# Side-chain replacements in a minibinder against a GNAT family acetyltransferase

A lone arginine stood out among the alanines, prolines and aspartates of the binding site on the target, an acetyltransferase (GNAT) family protein from Actinomycetota. A 93-residue minibinder faced this site with its third and fourth helices. All structures and binding outcomes here were model predictions, and experiments might show otherwise.

Target sequence: MSATIRRAGPDDALPVADLLIRSRSRAAADGTIPPAVHSDADVRAWVAAVVIPTREVWIAEDTDGSPLAVLVLEDAWIDQLYVDPATTGQGLGSRLVELAKSRRPAGLQLWTFVANTGAQRFYHRHGFTVAETTDGSRNEEKSPDIRLTWIPAE

Starting binder sequence: GKGEEKKVLKKFVKVFREGKEKGKSAKEVAEELEKLVEEFKKVSDSKKSIKRLTSFAVFLKDFAKEMPDDKEELRKILKFLENFVKKMIKELD

Computed backbone of the complex, before any changes:
């Protein structure tokens, strides 16, 4: 039974925040990203105050309404794209990236860490290329990062 | 109008501040916010502002249901929302 994708609303703020927290915590524990610099409370409040009311948010949920993945778009940015680490073999990341392209036909961009090679391979498979690499001296984690862009074919 | 909107937003700030200072439950704060959202709707046509303020109330109700005993987390959330509403007030100037 495949997940359904829908636009998120105010009722989704807590489940979206918890998904972001779980996903980032797993990746940090595995060493794929730096540890979070913002508390769980800040993430929850930010999702409720900023993300849900002012961004374009899509949630993938299973048949009982449990959140499996989230896409947050701000202008041409993929601000957040997370898939619940317990979810396997469903292609939710790919489905959400293709949705993002349909919602932003003029192009997309995002930041990811150099160390996050899995994300880099994922976005490359979906047509993203490197636009910029930094040494990370300006970010709080002091970790090199990459700006990836997708520019639609003519 | 703007003056009436600011007056109601200042009540939001007061609710968040007092909720932290008096150790109110998330449920108590959410119930107060619901009343203020209805009051704000009477004086504002801003769909964006109404959406934001509604989101706060809904979120705190869910938080009270899912995390009823996490008072330190609640305090941090209320601090964030207080500062956020103060910014909303400045944006009306």
């Amino acid at each position: 039974m495949s997940a359904t994708i829908r636009r998120a609303g105010p009722d989704d703020a807590l489940p979206v925040a918890d998904l972001l927290i779980r996903s980032r915590s797993r990746a940090a524990a595995d060493g794929t990203i730096p540890p979070a610099v913002h508390s769980d409370a800040d993430v929850r409040a930010w999702v409720a105050a900023v993300v849900i009311p002012t961004r374009e948010v899509w949630i993938a949920e299973d048949t009982d309404g449990s959140p499996l993945a989230v896409l947050v778009l701000e202008d041409a940015w993929i601000d957040q794209l997370y898939v619940d680490p317990a979810t396997t073999g469903q292609g939710l990341g790919s489905r959400l990236v293709e949705l993002a392209k349909s919602r932003r036909p003029a192009g997309l961009q995002l930041w990811t860490f150099v160390a996050n090679t899995g994300a880099q391979r994922f976005y490359h498979r979906h047509g993203f290329t490197v636009a910029e690499t930094t040494d990370g001296s300006r970010n709080e984690e002091k970790s090199p990062d990459i700006r990836l862009t997708w520019i639609p074919a003519e | 109008g703007k003056g009436e909107e600011k007056k109601v937003l200042k009540k939001f700030v007061k609710v968040f501040r007092e909720g932290k200072e008096k150790g109110k439950s998330a449920k108590e704060v959410a119930e107060e916010l619901e009343k203020l959202v209805e009051e704000f709707k009477k004086v504002s046509d801003s769909k964006k502002s109404i959406k934001r303020l509604t989101s706060f109330a809904v979120f705190l109700k869910d938080f009270a249901k899912e995390m009823p005993d996490d008072k330190e987390e609640l305090r941090k959330i209320l601090k964030f929302l207080e500062n956020f509403v103060k910014k909303m007030i400045k944006e009306l100037d």

Each round made replacements in the best binder so far, called the parent, and was judged against it.

## 1. p.Arg52Gln

For predicted binding to the target, p.Arg52Gln was highly beneficial. Arg52, on the binder's third helix, had rested against target loop residues Pro53 and Thr54. Glutamine kept those contacts and added a hydrogen bond to the backbone of target Ala49, suggesting that its shorter, neutral side chain fitted better. Binder Lys48 also reached target Thr54, and binder Phe80 reached target Asp42. This variant became the parent.

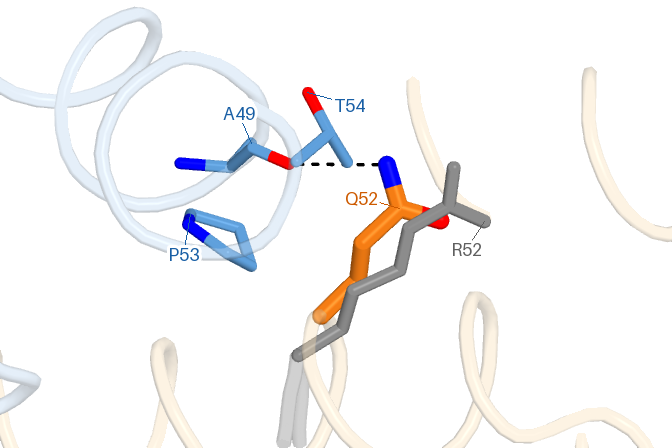
The p.Arg52Gln replacement, with the old side chain in gray, the new in orange, and target Ala49, Pro53 and Thr54 in blue. These views use one predicted model apiece and draw its polar contacts as dashes; the text follows the consensus of the predictions, so the two can differ.

## 2. p.Gln52Leu

Under p.Gln52Leu, modelled binding was far worse. The variant could not be placed reliably on the target. Leucine is close to glutamine in size but cannot form its side-chain hydrogen bond to target Ala49, a plausible cause. The parent kept Gln52.

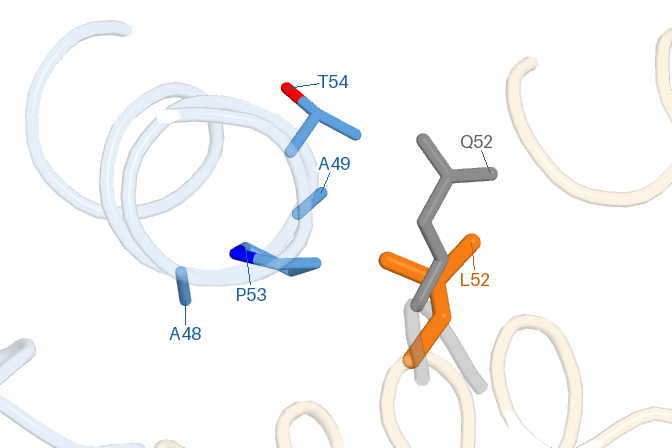
The p.Gln52Leu replacement with target Ala48, Ala49, Pro53 and Thr54.

## 3. p.Lys51Ile and p.Phe56Tyr

The computed outcome for p.Lys51Ile with p.Phe56Tyr was a large loss against the parent. Binder Lys51 had touched target Pro53, and binder Phe56 had covered target Ala49. No dependable arrangement emerged for the variant, so its contacts could not explain the loss. Neither replacement was kept.

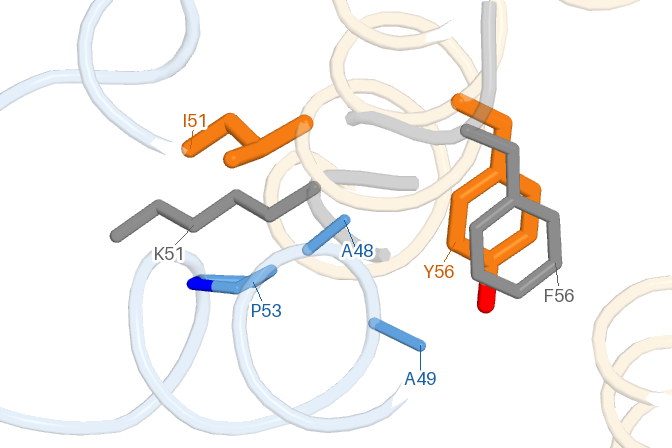
The p.Lys51Ile and p.Phe56Tyr replacements with target Ala48, Ala49 and Pro53.

## 4. p.Glu66Leu and p.Phe84Glu

The variant carrying p.Glu66Leu and p.Phe84Glu was predicted to bind much more weakly than the parent. Binder Leu66 only grazed target Leu14, and Glu84, on the binder's fourth helix, scarcely reached target Ala49 and Val50, where the original residues had fitted closely. Binder Glu73 also lost its hydrogen bond to target Ala41. A carboxylate probably suited the nonpolar patch poorly, although either replacement could have contributed. Both were discarded.

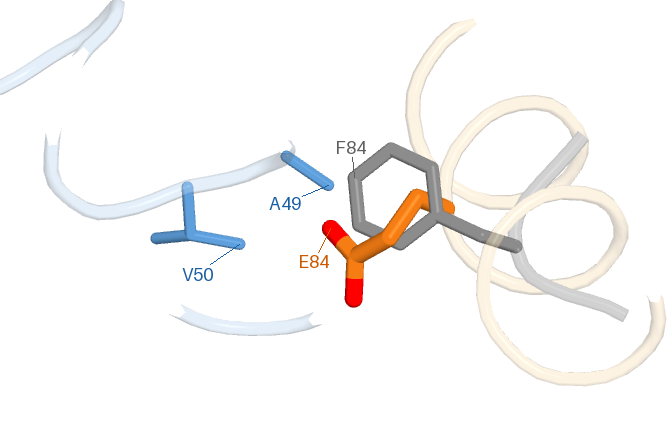
The p.Phe84Glu replacement with target Ala49 and Val50.

## 5. p.Phe59Leu

When introduced into the parent, p.Phe59Leu severely impaired predicted binding. The binder's ring had spanned target Leu14, Arg44 and Ala48, whereas leucine no longer reached the arginine. Binder Gln52 and Ser55 also lost contact with target Thr54 and Pro53, respectively. Despite new contacts elsewhere, the smaller side chain seemed unable to bridge the target's helices as well, and Phe59 stayed.

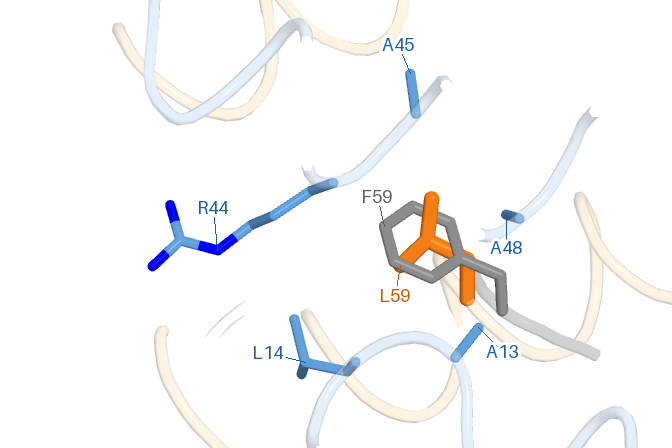
The p.Phe59Leu replacement with target residues including Leu14, Arg44 and Ala48.

## 6. p.Gln52Phe

For p.Gln52Phe, the modelled result was a large loss of binding. No trustworthy placement was obtained. Like leucine, phenylalanine offered nonpolar surface without an amide, supporting the inference that the hydrogen bond to target Ala49 mattered. The parent was unchanged.

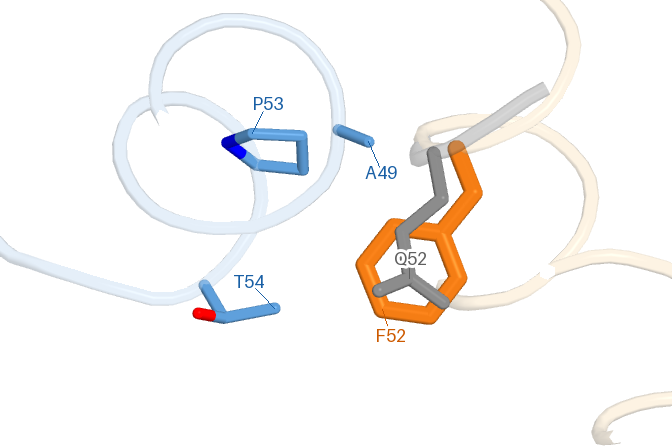
The p.Gln52Phe replacement with target Ala49, Pro53 and Thr54.

## 7. p.Ile77Val

For predicted binding, p.Ile77Val was essentially inconsequential. Valine, on the binder's fourth helix, met target Ala41 as isoleucine had, and binder Leu81 gained contact with target Ala45. The extra carbon appeared dispensable, but the parent retained Ile77.

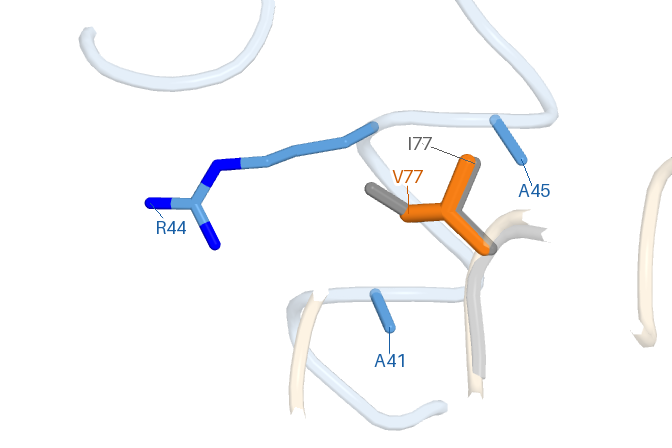
The p.Ile77Val replacement with target Ala41, Arg44 and Ala45.

## 8. p.Asp62Ala

Under p.Asp62Ala, computed binding was largely unaffected. Binder Asp62 had lain near the similarly charged target Asp11, while alanine merely brushed target Leu14. Removing the apparent repulsion was not enough for a gain, and alanine was not adopted.

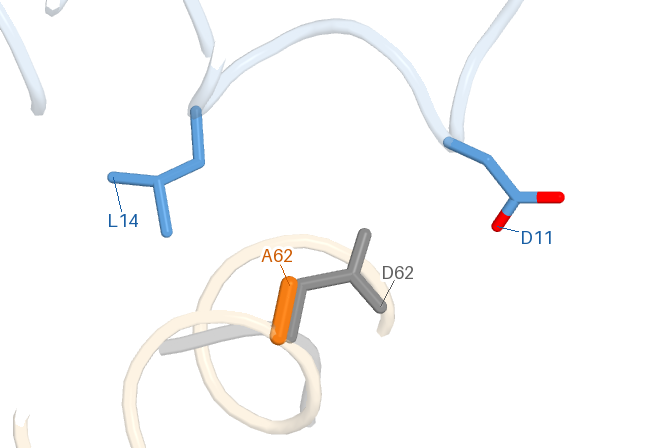
The p.Asp62Ala replacement with target Asp11 and Leu14.

## 9. p.Ser55Tyr and p.Glu73Gln

Relative to the parent, the predicted outcome for p.Ser55Tyr with p.Glu73Gln was a loss. Binder Ser55 had hydrogen-bonded to the backbone of target Ala48; tyrosine lacked that bond and lay against target Pro10, Ile52 and Pro53. Binder Glu73 had formed a salt bridge with target Arg44 and a hydrogen bond to the backbone of target Ala41. Neutral glutamine lost both, though it hydrogen-bonded to the arginine. Either change could have been responsible, and neither was kept.

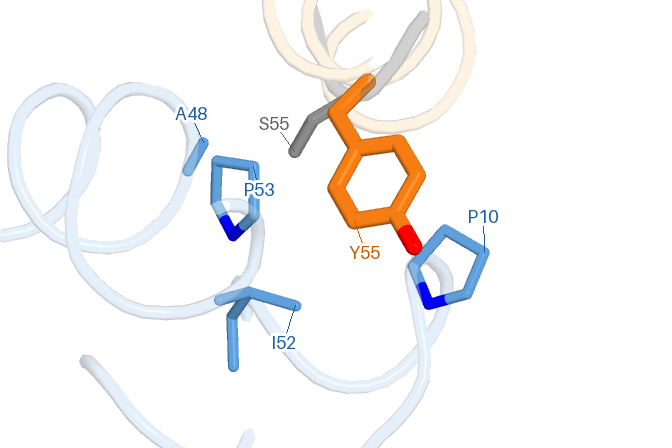
The p.Ser55Tyr replacement with target Pro10, Ala48, Ile52 and Pro53.

## 10. p.Phe56Ile and p.Asp62Ser

The variant combining p.Phe56Ile and p.Asp62Ser was predicted to bind more strongly than the parent. Isoleucine preserved the nonpolar contact with target Ala49, and serine removed the negative charge beside target Asp11. Binder Phe59 additionally reached target Ala13, and binder Leu81 met target Ala45. The neutral result for p.Asp62Ala hinted that charge removal alone was insufficient, but neither replacement was tested separately. Both entered the new parent.

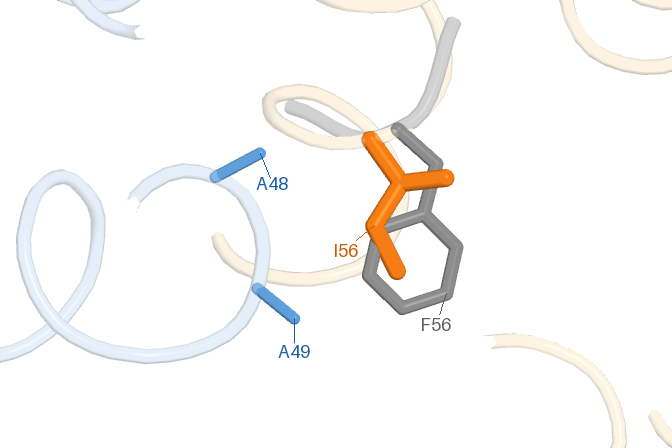
The p.Phe56Ile replacement with target Ala48 and Ala49.

## 11. p.Lys79Ser

Introduced into this parent, p.Lys79Ser had no appreciable effect on modelled binding. Neither side chain at this fourth-helix position engaged the target consistently, which probably explained the tolerance. The binder kept Lys79.

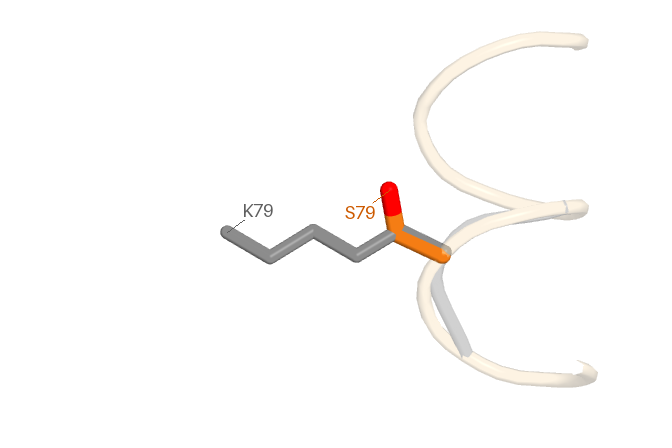
The p.Lys79Ser replacement, with no target residue near enough to be drawn.

## 12. p.Lys48Gln and p.Ser55Lys

For p.Lys48Gln with p.Ser55Lys, the computed result was a large loss of binding. Binder Gln48 maintained the contact with target Thr54. Binder Lys55, like tyrosine earlier, lay along target Pro10, Ile52 and Pro53 without serine's hydrogen bond to target Ala48. This implicated binder position 55 without isolating it, and both replacements were dropped.

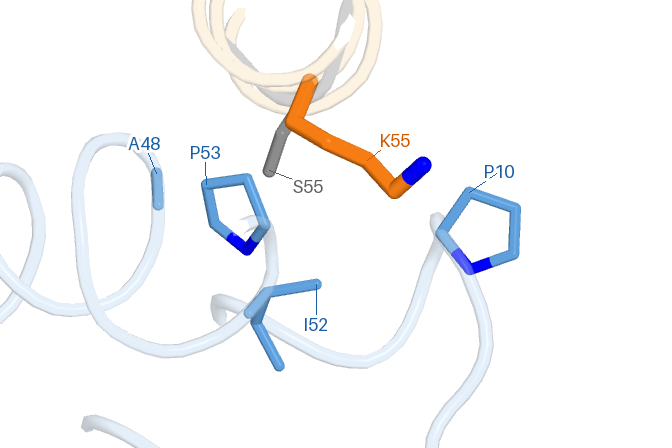
The p.Ser55Lys replacement with target Pro10, Ala48, Ile52 and Pro53.

## 13. p.Phe63Val and p.Glu66Tyr

For predicted binding, p.Phe63Val with p.Glu66Tyr was of little consequence. Binder position 63 still only skimmed target Leu14, against which tyrosine leaned as glutamate had. Binder Phe59 exchanged target Ala13 and Leu14 for Ala45, while binder Met67 reached Leu14. These shifts may have balanced out, and the parent stood.

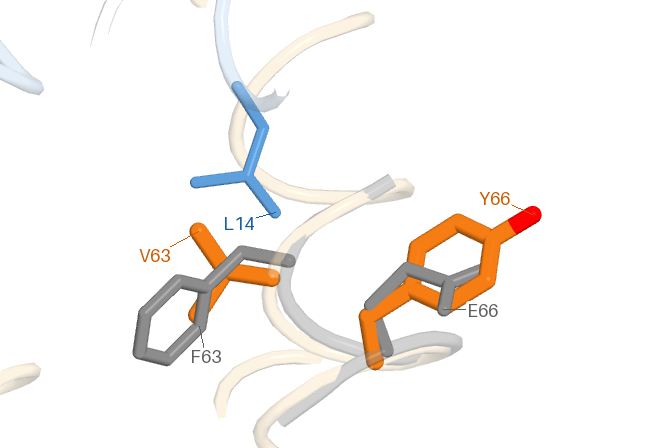
The p.Phe63Val and p.Glu66Tyr replacements with target Leu14.

## 14. p.Ser62Gln

Under p.Ser62Gln, modelled binding was about the same. Where serine had made only glancing contact, glutamine hydrogen-bonded to the backbone of target Asp11 and rested on target Leu14. The cost of ordering a longer side chain may have offset these additions. The binder retained Ser62.

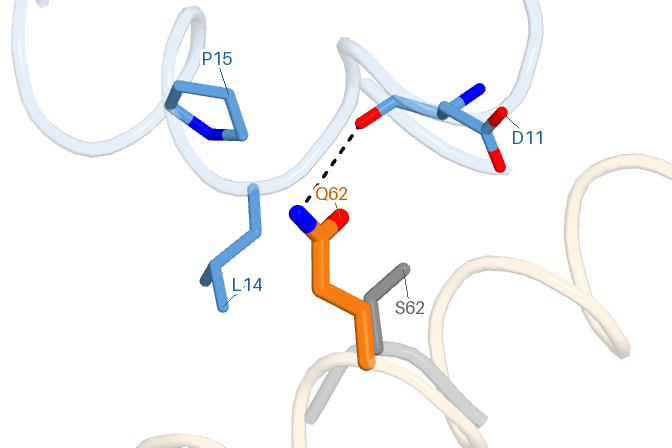
The p.Ser62Gln replacement with target Asp11, Leu14 and Pro15.

## 15. p.Ser55Gly and p.Glu73Leu

Against the parent, the predicted outcome for p.Ser55Gly with p.Glu73Leu was a loss. Glycine gave up the hydrogen bond to target Ala48 and may have loosened the binder's helix. Leucine still touched target Ala41 and Arg44 but supplied neither hydrogen bond nor salt bridge, and binder Met67 lost contact with that arginine. The effects could not be separated, and neither replacement was kept.

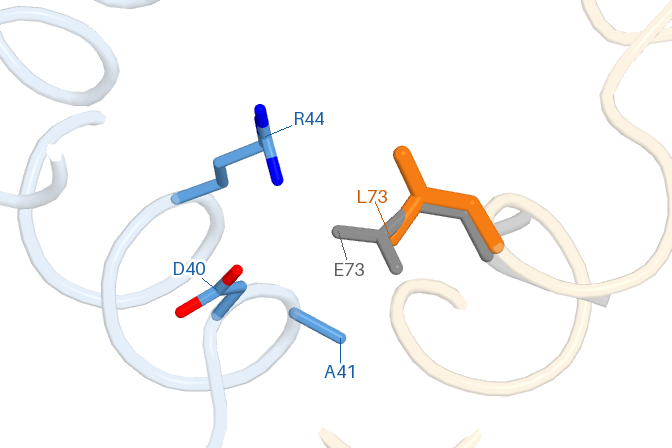
The p.Glu73Leu replacement with target Asp40, Ala41 and Arg44.

## The resulting design and the target's preferences

The best design carried p.Arg52Gln, p.Phe56Ile and p.Asp62Ser, and its predicted binding was far better than that of the start.

Final binder sequence: GKGEEKKVLKKFVKVFREGKEKGKSAKEVAEELEKLVEEFKKVSDSKKSIKQLTSIAVFLKSFAKEMPDDKEELRKILKFLENFVKKMIKELD

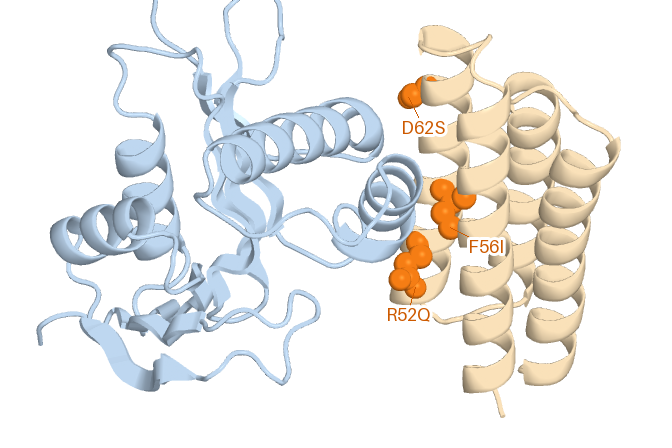
The final complex, with the target in pale blue, the binder in pale orange, and side chains differing from the start as orange spheres.

The predictions favored a binder that combined nonpolar coverage of the target's alanine-rich surface with well-placed polar groups. The clearest preferences were for an amide at binder position 52, bonded to the backbone of target Ala49, and an aromatic ring at binder position 59, reaching target Arg44.

Paired replacements gave less direct support to the binder's small hydroxyl at 55, carboxylate at 73 facing target Arg44, and large nonpolar side chain at 84 over target Ala49 and Val50. Isoleucine at binder position 56 was favored together with serine at 62, while binder positions 63, 77 and 79 tolerated the changes tried.

The predictions argued against leucine or phenylalanine at binder position 52 and leucine at 59. More tentatively, they disfavored bulky residues or glycine at 55, loss of the negative charge at 73, and introduction of one at 84.